# Fitting an antibody to ICEBs1 excisionase

This site on ICEBs1 excisionase, from Bacillota, mixes charged helical surfaces with hydrophobic side chains and exposed loop backbone. A binder has to cover the greasy parts while finding partners for the polar groups it takes away from water.

Target sequence: MVSTELFIKAAEIAKVMGKSKSYGYKIVRELNKELAQKGYMIVEGQTNRQYFYERFYGLIPAKGDD

Starting antibody Fv: VH: QVQLQESGPGLVKPSETLSLTCTVSGGSISFRRHDWGWIRQPPGKGLEWIGSILHDGIANYNPSLKSRVTISVDTSKNQFSLKMNSMTAADTAVYYCARLRMVLDEGEPLDLLYYFDYWGQGTLVTVSS VL: QSALTQPPSVSGAPGQRVAISCTGSSANIGGGDAVHWYQQLPRTAPKLLIYGNNKRPSGVPDRFSGSQSGTSASLVITGLQPEDEADYFCQSYDFITSSLVFGTGTKVTVL

The predicted pose of the binder on its target:
Amino acid sequence: MVSTELFIKAAEIAKVMGKSKSYGYKIVRELNKELAQKGYMIVEGQTNRQYFYERFYGLIPAKGDD
Amino acid sequence: QVQLQESGPGLVKPSETLSLTCTVSGGSISFRRHDWGWIRQPPGKGLEWIGSILHDGIANYNPSLKSRVTISVDTSKNQFSLKMNSMTAADTAVYYCARLRMVLDEGEPLDLLYYFDYWGQGTLVTVSS
Amino acid sequence: QSALTQPPSVSGAPGQRVAISCTGSSANIGGGDAVHWYQQLPRTAPKLLIYGNNKRPSGVPDRFSGSQSGTSASLVITGLQPEDEADYFCQSYDFITSSLVFGTGTKVTVL
């Protein structure tokens, strides 16, 4: 069985977006502010992997999207 | 096509609370791909973002206004609302609701885009005794 | 108090070219956040004109174009027409304040 990582680090986000590592940290900070409102545990320097890919329109082709 | 319409009182007394509602038609506020925002424009002046909300209640606020602003959503009525406490004359403005897109552009590098694609007509709120 | 700086006004005769600058900082435009533009005709709500620095929504004429470089962006109107007389606002995202920030606005006058 292979498990999917629950978290994504700022450096991986930066790589996905083709941006600087500093930009990746900005994204992590913004997403973690939202996740904290939902009661999620926040770990500095990383954020929820599924939330990152789902929150931004266009990162993952939407299933059944209009 | 999505349409947004602001409703609420046009006159508010100083120190009282503004309460506005935006009714969305032609689309669902429950659709997770869009945020819903409030923007204001004092007469003859520029635009100021107040805050935005996602369908599940996640809200983001302009830090300069955060202490007195609450945005909420009612998905059963396809509406979202603004409450702003402690109104003063400086808060006299046209208040707009708008749909906020939060998308990644497909280019290289991927750009994160935050922009308003549909706007309500606006409602003037005057703060006066 | 983050606002993007725009000239208060620009003017041109019909058929001419006008350009509107939008100047930010490393916290917003210079940090890689895209710039969007809105047209506000007299007594109307703003309308999306340009998004993602240089993309036009359906129905926006190709005489409107946008660009971004460094901490600044520009909206250019070629073939200026009387109906282009409006206020124009740029907008970006500021990562320091976690805020959507608008430009100070530019009134375009057609002579």

All structures and outcomes here are computed, and none is measured. Antibody residues carry H: (heavy) or L: (light) and are numbered sequentially along each chain; target residues have no prefix. Each mutant is made from the running best, initially the starting design, and compared with it.

## Mutant 1. H: D to E at position 111

H:D111 forms a salt bridge with K19. What happens with a longer acid?

Result: The mutant is predicted to bind far worse, and no reliable pose emerges. Since the charge is unchanged, side-chain reach or loop shape probably matters.

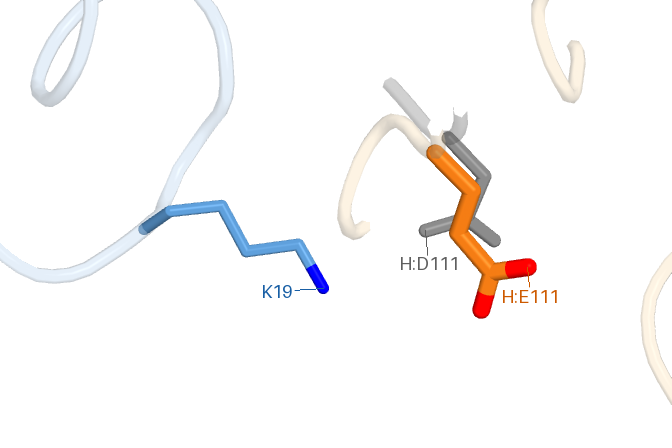
H: D to E at position 111 beside K19, with the old side chain gray, the new orange and the target blue. Throughout, dashed lines are the polar contacts of just the one model drawn; some don't hold up in repeat predictions, and the text doesn't count them.

## Mutant 2. H: I to Y at position 58

H:I58 rests against E34 and K38. How does an aromatic ring fare there?

Result: It is predicted to bind worse. The pose is uncertain, but tyrosine may be too bulky to lie along these side chains.

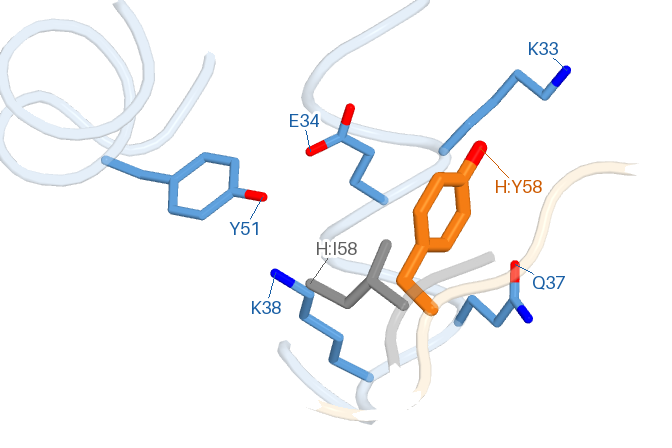
H: I to Y at position 58, near E34, Q37 and K38.

## Mutant 3. H: D to L at position 35, M to F at 102, V to I at 103

H:D35 pairs with R55, and H:V103 touches Y57. H:M102 contacts R55 and F56 and shares a backbone hydrogen bond with Y57. What does a greasier surface do?

Result: Predicted binding is far worse, with no dependable pose. The lost acid or crowding at H:102 could be responsible.

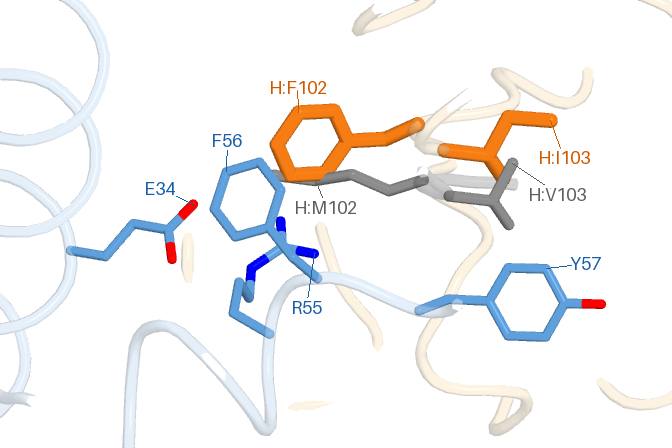
H: M to F at position 102 and V to I at 103, near R55, F56 and Y57.

## Mutant 4. H: M to V at position 102

H:M102 lies against R55 and F56, its backbone bonded to Y57. How does a short, branched residue compare?

Result: This mutant is predicted to bind better and becomes the running best. H:V102 keeps only the F56 contact, so contacts do not explain the gain. Valine may favor a suitable loop shape.

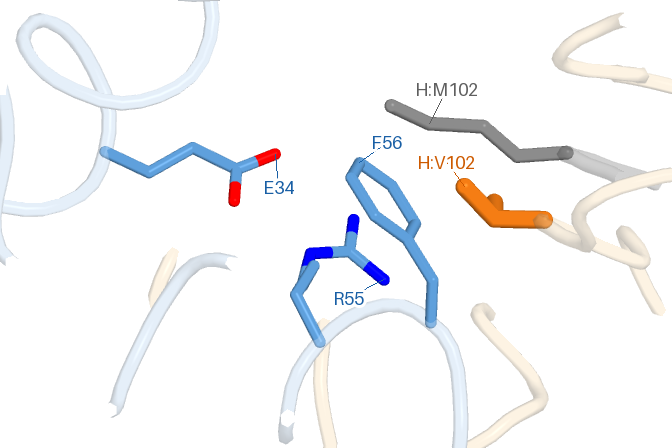
H: M to V at position 102, near R55 and F56.

## Mutant 5. H: L to S at position 54, E to D at 106; L: F to R at 95

H:L54 touches R55, while H:E106 has no stable partner. L:F95 sits against Y23, K26 and E30, its backbone hydrogen-bonded to R29. What does added polarity do?

Result: The combination is predicted to bind far worse and cannot be placed confidently. Lost hydrophobic packing at H:54 or L:95 is a plausible cause.

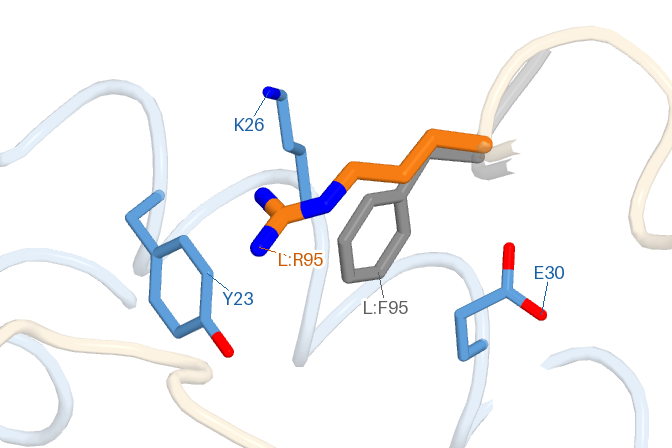
L: F to R at position 95, overlaid on the earlier pose near Y23, K26 and E30.

## Mutant 6. H: R to S at position 99, L to M at 113; L: F to Y at 95

H:R99 grazes D66, H:L113 makes no lasting contact, and L:F95 meets Y23, K26 and E30. How do these substitutions fare together?

Result: They are predicted to bind worse. L:Y95 keeps K26 and the backbone bond to R29 but loses Y23 and E30; neither new heavy-chain residue engages the target steadily. The hydroxyl may displace the ring, though its effect is not isolated.

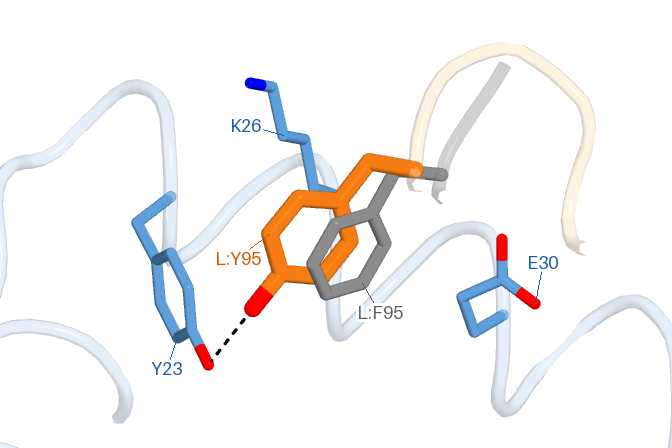
L: F to Y at position 95, near Y23, K26 and E30.

## Mutant 7. H: R to K at position 33, V to G at 103, L to V at 104

H:R33 touches Y57 and hydrogen-bonds to the I60 backbone. H:V103 now lacks a steady partner, and H:L104 contacts F56 and L59. What follows from shrinking all three?

Result: Predicted to bind better, this becomes the running best. H:K33 keeps Y57 and bonds to the E54 backbone, while H:G103 brushes F56 and Y57. H:V104 pairs backbones with Y57 and touches G58 and L59. Elsewhere, H:R101 gains Y57 and the L:G32 backbone bonds to K19, while L:F95 loses its bond to R29. Smaller residues may let the loop settle closer, but the credit belongs to the group.

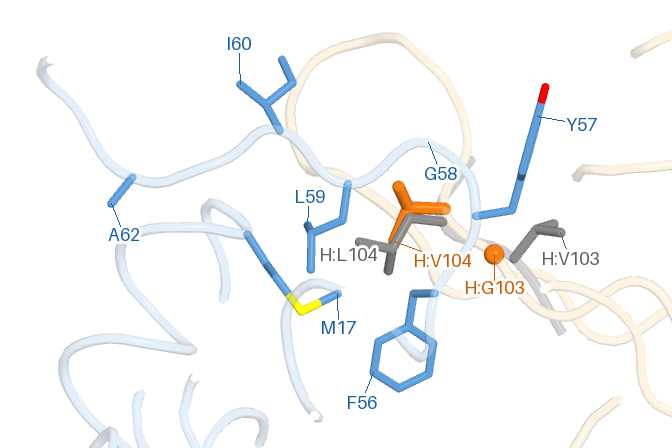
H: L to V at position 104 and V to G at 103, near F56, Y57, G58 and L59.

## Mutant 8. L: F to W at position 95

L:F95 lies against Y23, K26 and E30. What does a larger ring change?

Result: Predicted binding is about the same, so phenylalanine stays. L:W95 keeps those contacts, adding I27 and a backbone bond to R29, and L:D33 hydrogen-bonds to Y23. There seems to be room, but extra contacts need not bring a gain.

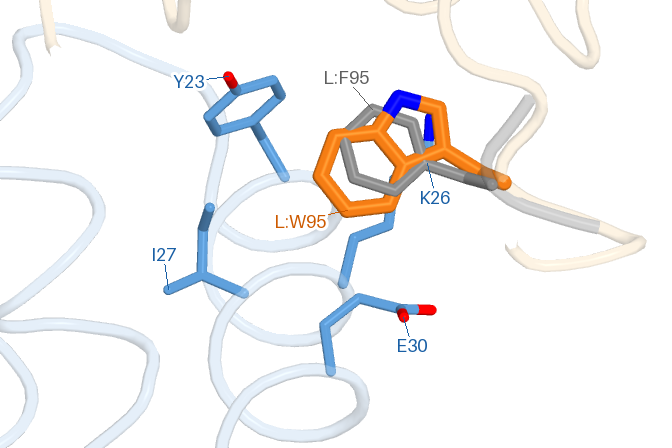
L: F to W at position 95, near Y23, K26, I27 and E30.

## Mutant 9. H: E to R at position 106

H:E106 has no consistent target contact. Does reversing its charge matter?

Result: The mutant is predicted to bind about equally well and is not kept. H:R106 hydrogen-bonds to the G58 and L59 backbone, perhaps only repaying the cost of ordering a flexible side chain.

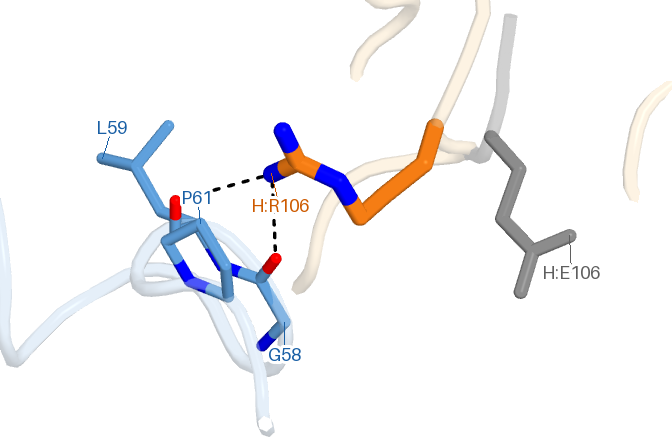
H: E to R at position 106, near G58, L59 and P61.

## Mutant 10. H: I to K at position 58, D to H at 111, Y to F at 114

H:I58 contacts E34 and K38, H:D111 pairs with K19, and H:Y114 skims F56. How does the site respond to this shift in charge?

Result: The design is predicted to bind far worse, without a trustworthy pose. Losing the acid opposite K19 is a likely contributor, and K38 may repel H:K58.

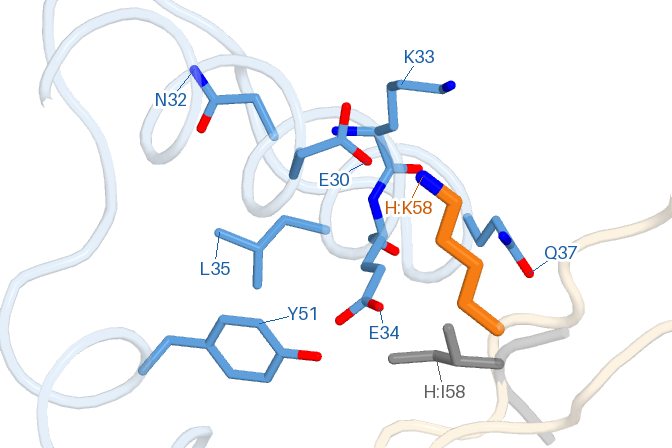
H: I to K at position 58, overlaid on the earlier pose near K33, E34 and Q37.

## Mutant 11. H: R to P at position 101, G to T at 103, L to G at 112

H:R101 leans on Y57, and H:G103 lightly touches F56 and Y57. H:L112 nestles among M17, Y23, I27 and F56. What does this remodelled loop do?

Result: Far worse binding is predicted, and the pose is unresolved. Glycine would leave the hydrophobic patch uncovered, and proline may distort the loop.

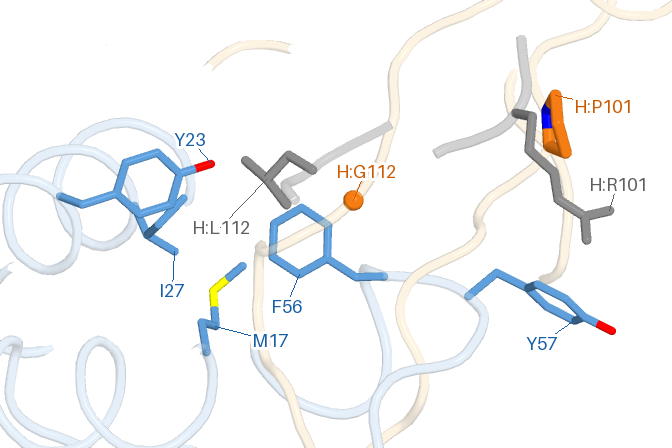
H: L to G at position 112 and R to P at 101, overlaid on the earlier pose near M17, Y23, I27, F56 and Y57.

## Mutant 12. H: K to R at position 33, G to T at 103, V to L at 104

H:K33 engages E54 and Y57, H:G103 grazes F56 and Y57, and H:V104 runs along Y57, G58 and L59. How do larger residues compare?

Result: This set is predicted to bind worse. H:R33 keeps Y57 but loses the E54 bond. H:T103 touches Y57 and bonds to its backbone, while H:L104 trades G58 for F56. The outcome again suggests a collective preference for smaller residues here.

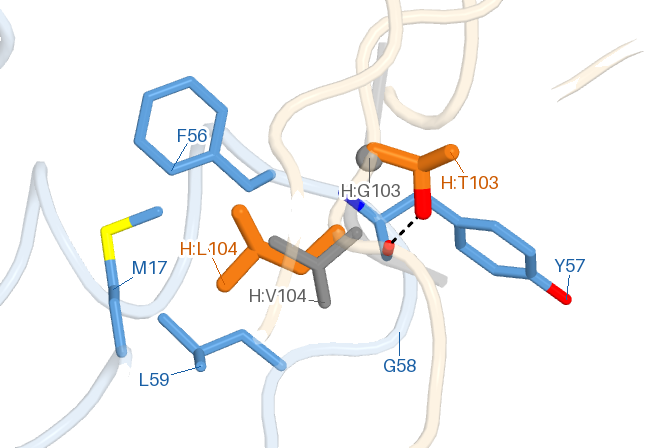
H: V to L at position 104 and G to T at 103, near F56, Y57, G58 and L59.

## Mutant 13. H: D to I at position 56, V to L at 104, D to R at 111

H:D56 and H:D111 form salt bridges with K38 and K19 respectively, and H:V104 contacts Y57, G58 and L59. What happens when all three change?

Result: The antibody is predicted to bind far worse, in a different pose. H:I56 meets Y57, H:L104 touches I27, F56 and L59, and H:R111 finds no stable partner. The salt bridges probably help orient the binder.

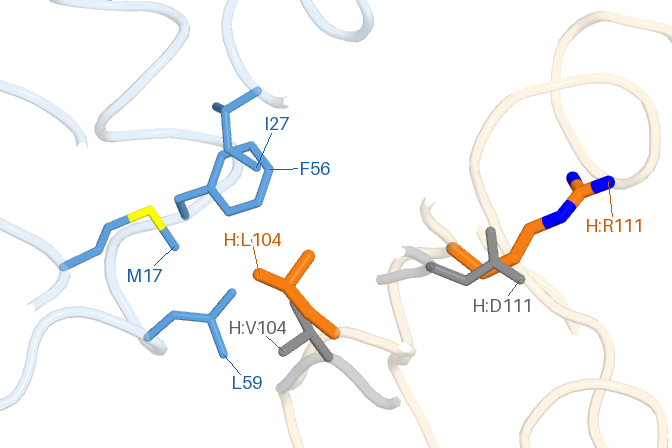
H: V to L at position 104 and D to R at 111, with the old binder overlaid on the new pose near M17, I27, F56 and L59.

## Mutant 14. H: V to W at position 102

In the running best, H:V102 touches F56 and has regained the backbone bond to Y57. How does tryptophan fare?

Result: It is predicted to bind far worse. H:W102 keeps both interactions and adds R55, and the L:F95 backbone bonds to R29 again. Contacts do not account for the drop; accommodating the bulky ring may introduce strain.

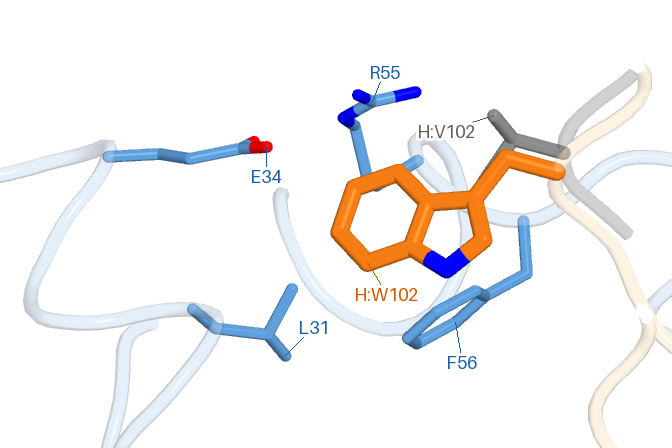
H: V to W at position 102, near L31, E34, R55 and F56.

## Mutant 15. H: D to Y at position 111, L to Y at 112; L: F to V at 95

H:D111 pairs with K19, H:L112 covers M17, Y23, I27 and F56, and L:F95 meets Y23, K26 and E30. What does redistributing the aromatic rings do?

Result: Modelled binding is far worse, with no convincing pose. A missing salt bridge, crowding at H:112 and thinner packing at L:95 could each contribute.

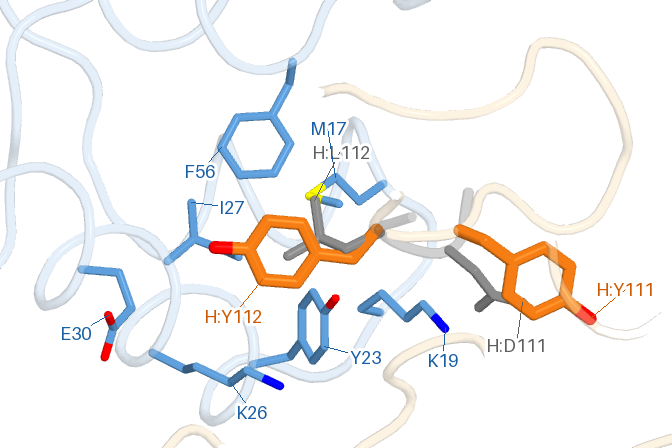
H: L to Y at position 112 and D to Y at 111, near M17, K19, Y23 and F56.

## What this target wants

The overall best is mutant 7, predicted to bind far better than the start, with moderate confidence in its modelled interface. It carries H: R to K at position 33, M to V at 102, V to G at 103 and L to V at 104.

Final sequence: VH: QVQLQESGPGLVKPSETLSLTCTVSGGSISFRKHDWGWIRQPPGKGLEWIGSILHDGIANYNPSLKSRVTISVDTSKNQFSLKMNSMTAADTAVYYCARLRVGVDEGEPLDLLYYFDYWGQGTLVTVSS VL: QSALTQPPSVSGAPGQRVAISCTGSSANIGGGDAVHWYQQLPRTAPKLLIYGNNKRPSGVPDRFSGSQSGTSASLVITGLQPEDEADYFCQSYDFITSSLVFGTGTKVTVL

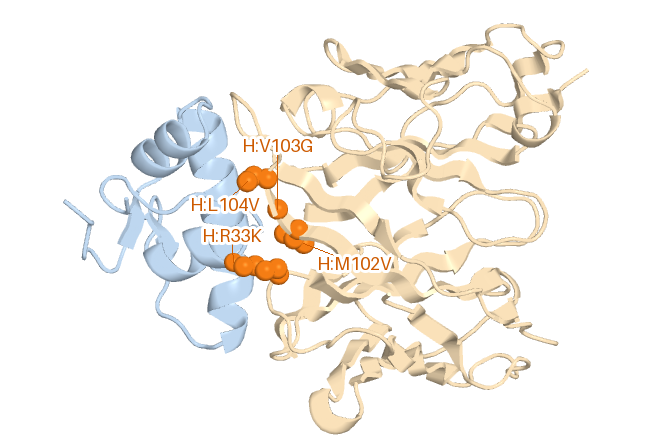
The final complex, with the target pale blue, the binder pale orange and the substituted side chains as orange spheres.

The predictions favor compact residues at H:102 to H:104, following the target loop from F56 to L59 and pairing with the Y57 backbone, together with lysine at H:33. They favor aspartate at H:111 opposite K19, isoleucine over tyrosine at H:58, and phenylalanine or tryptophan at L:95.

Leucines at H:54 and H:112 supply further packing, while aspartates at H:35 and H:56 pair with R55 and K38. These look worth keeping, although they change only in combined mutants.

The predictions argue against large rings at H:102, against replacing H:D111 even with glutamate, and against choosing a side chain merely because it adds contacts.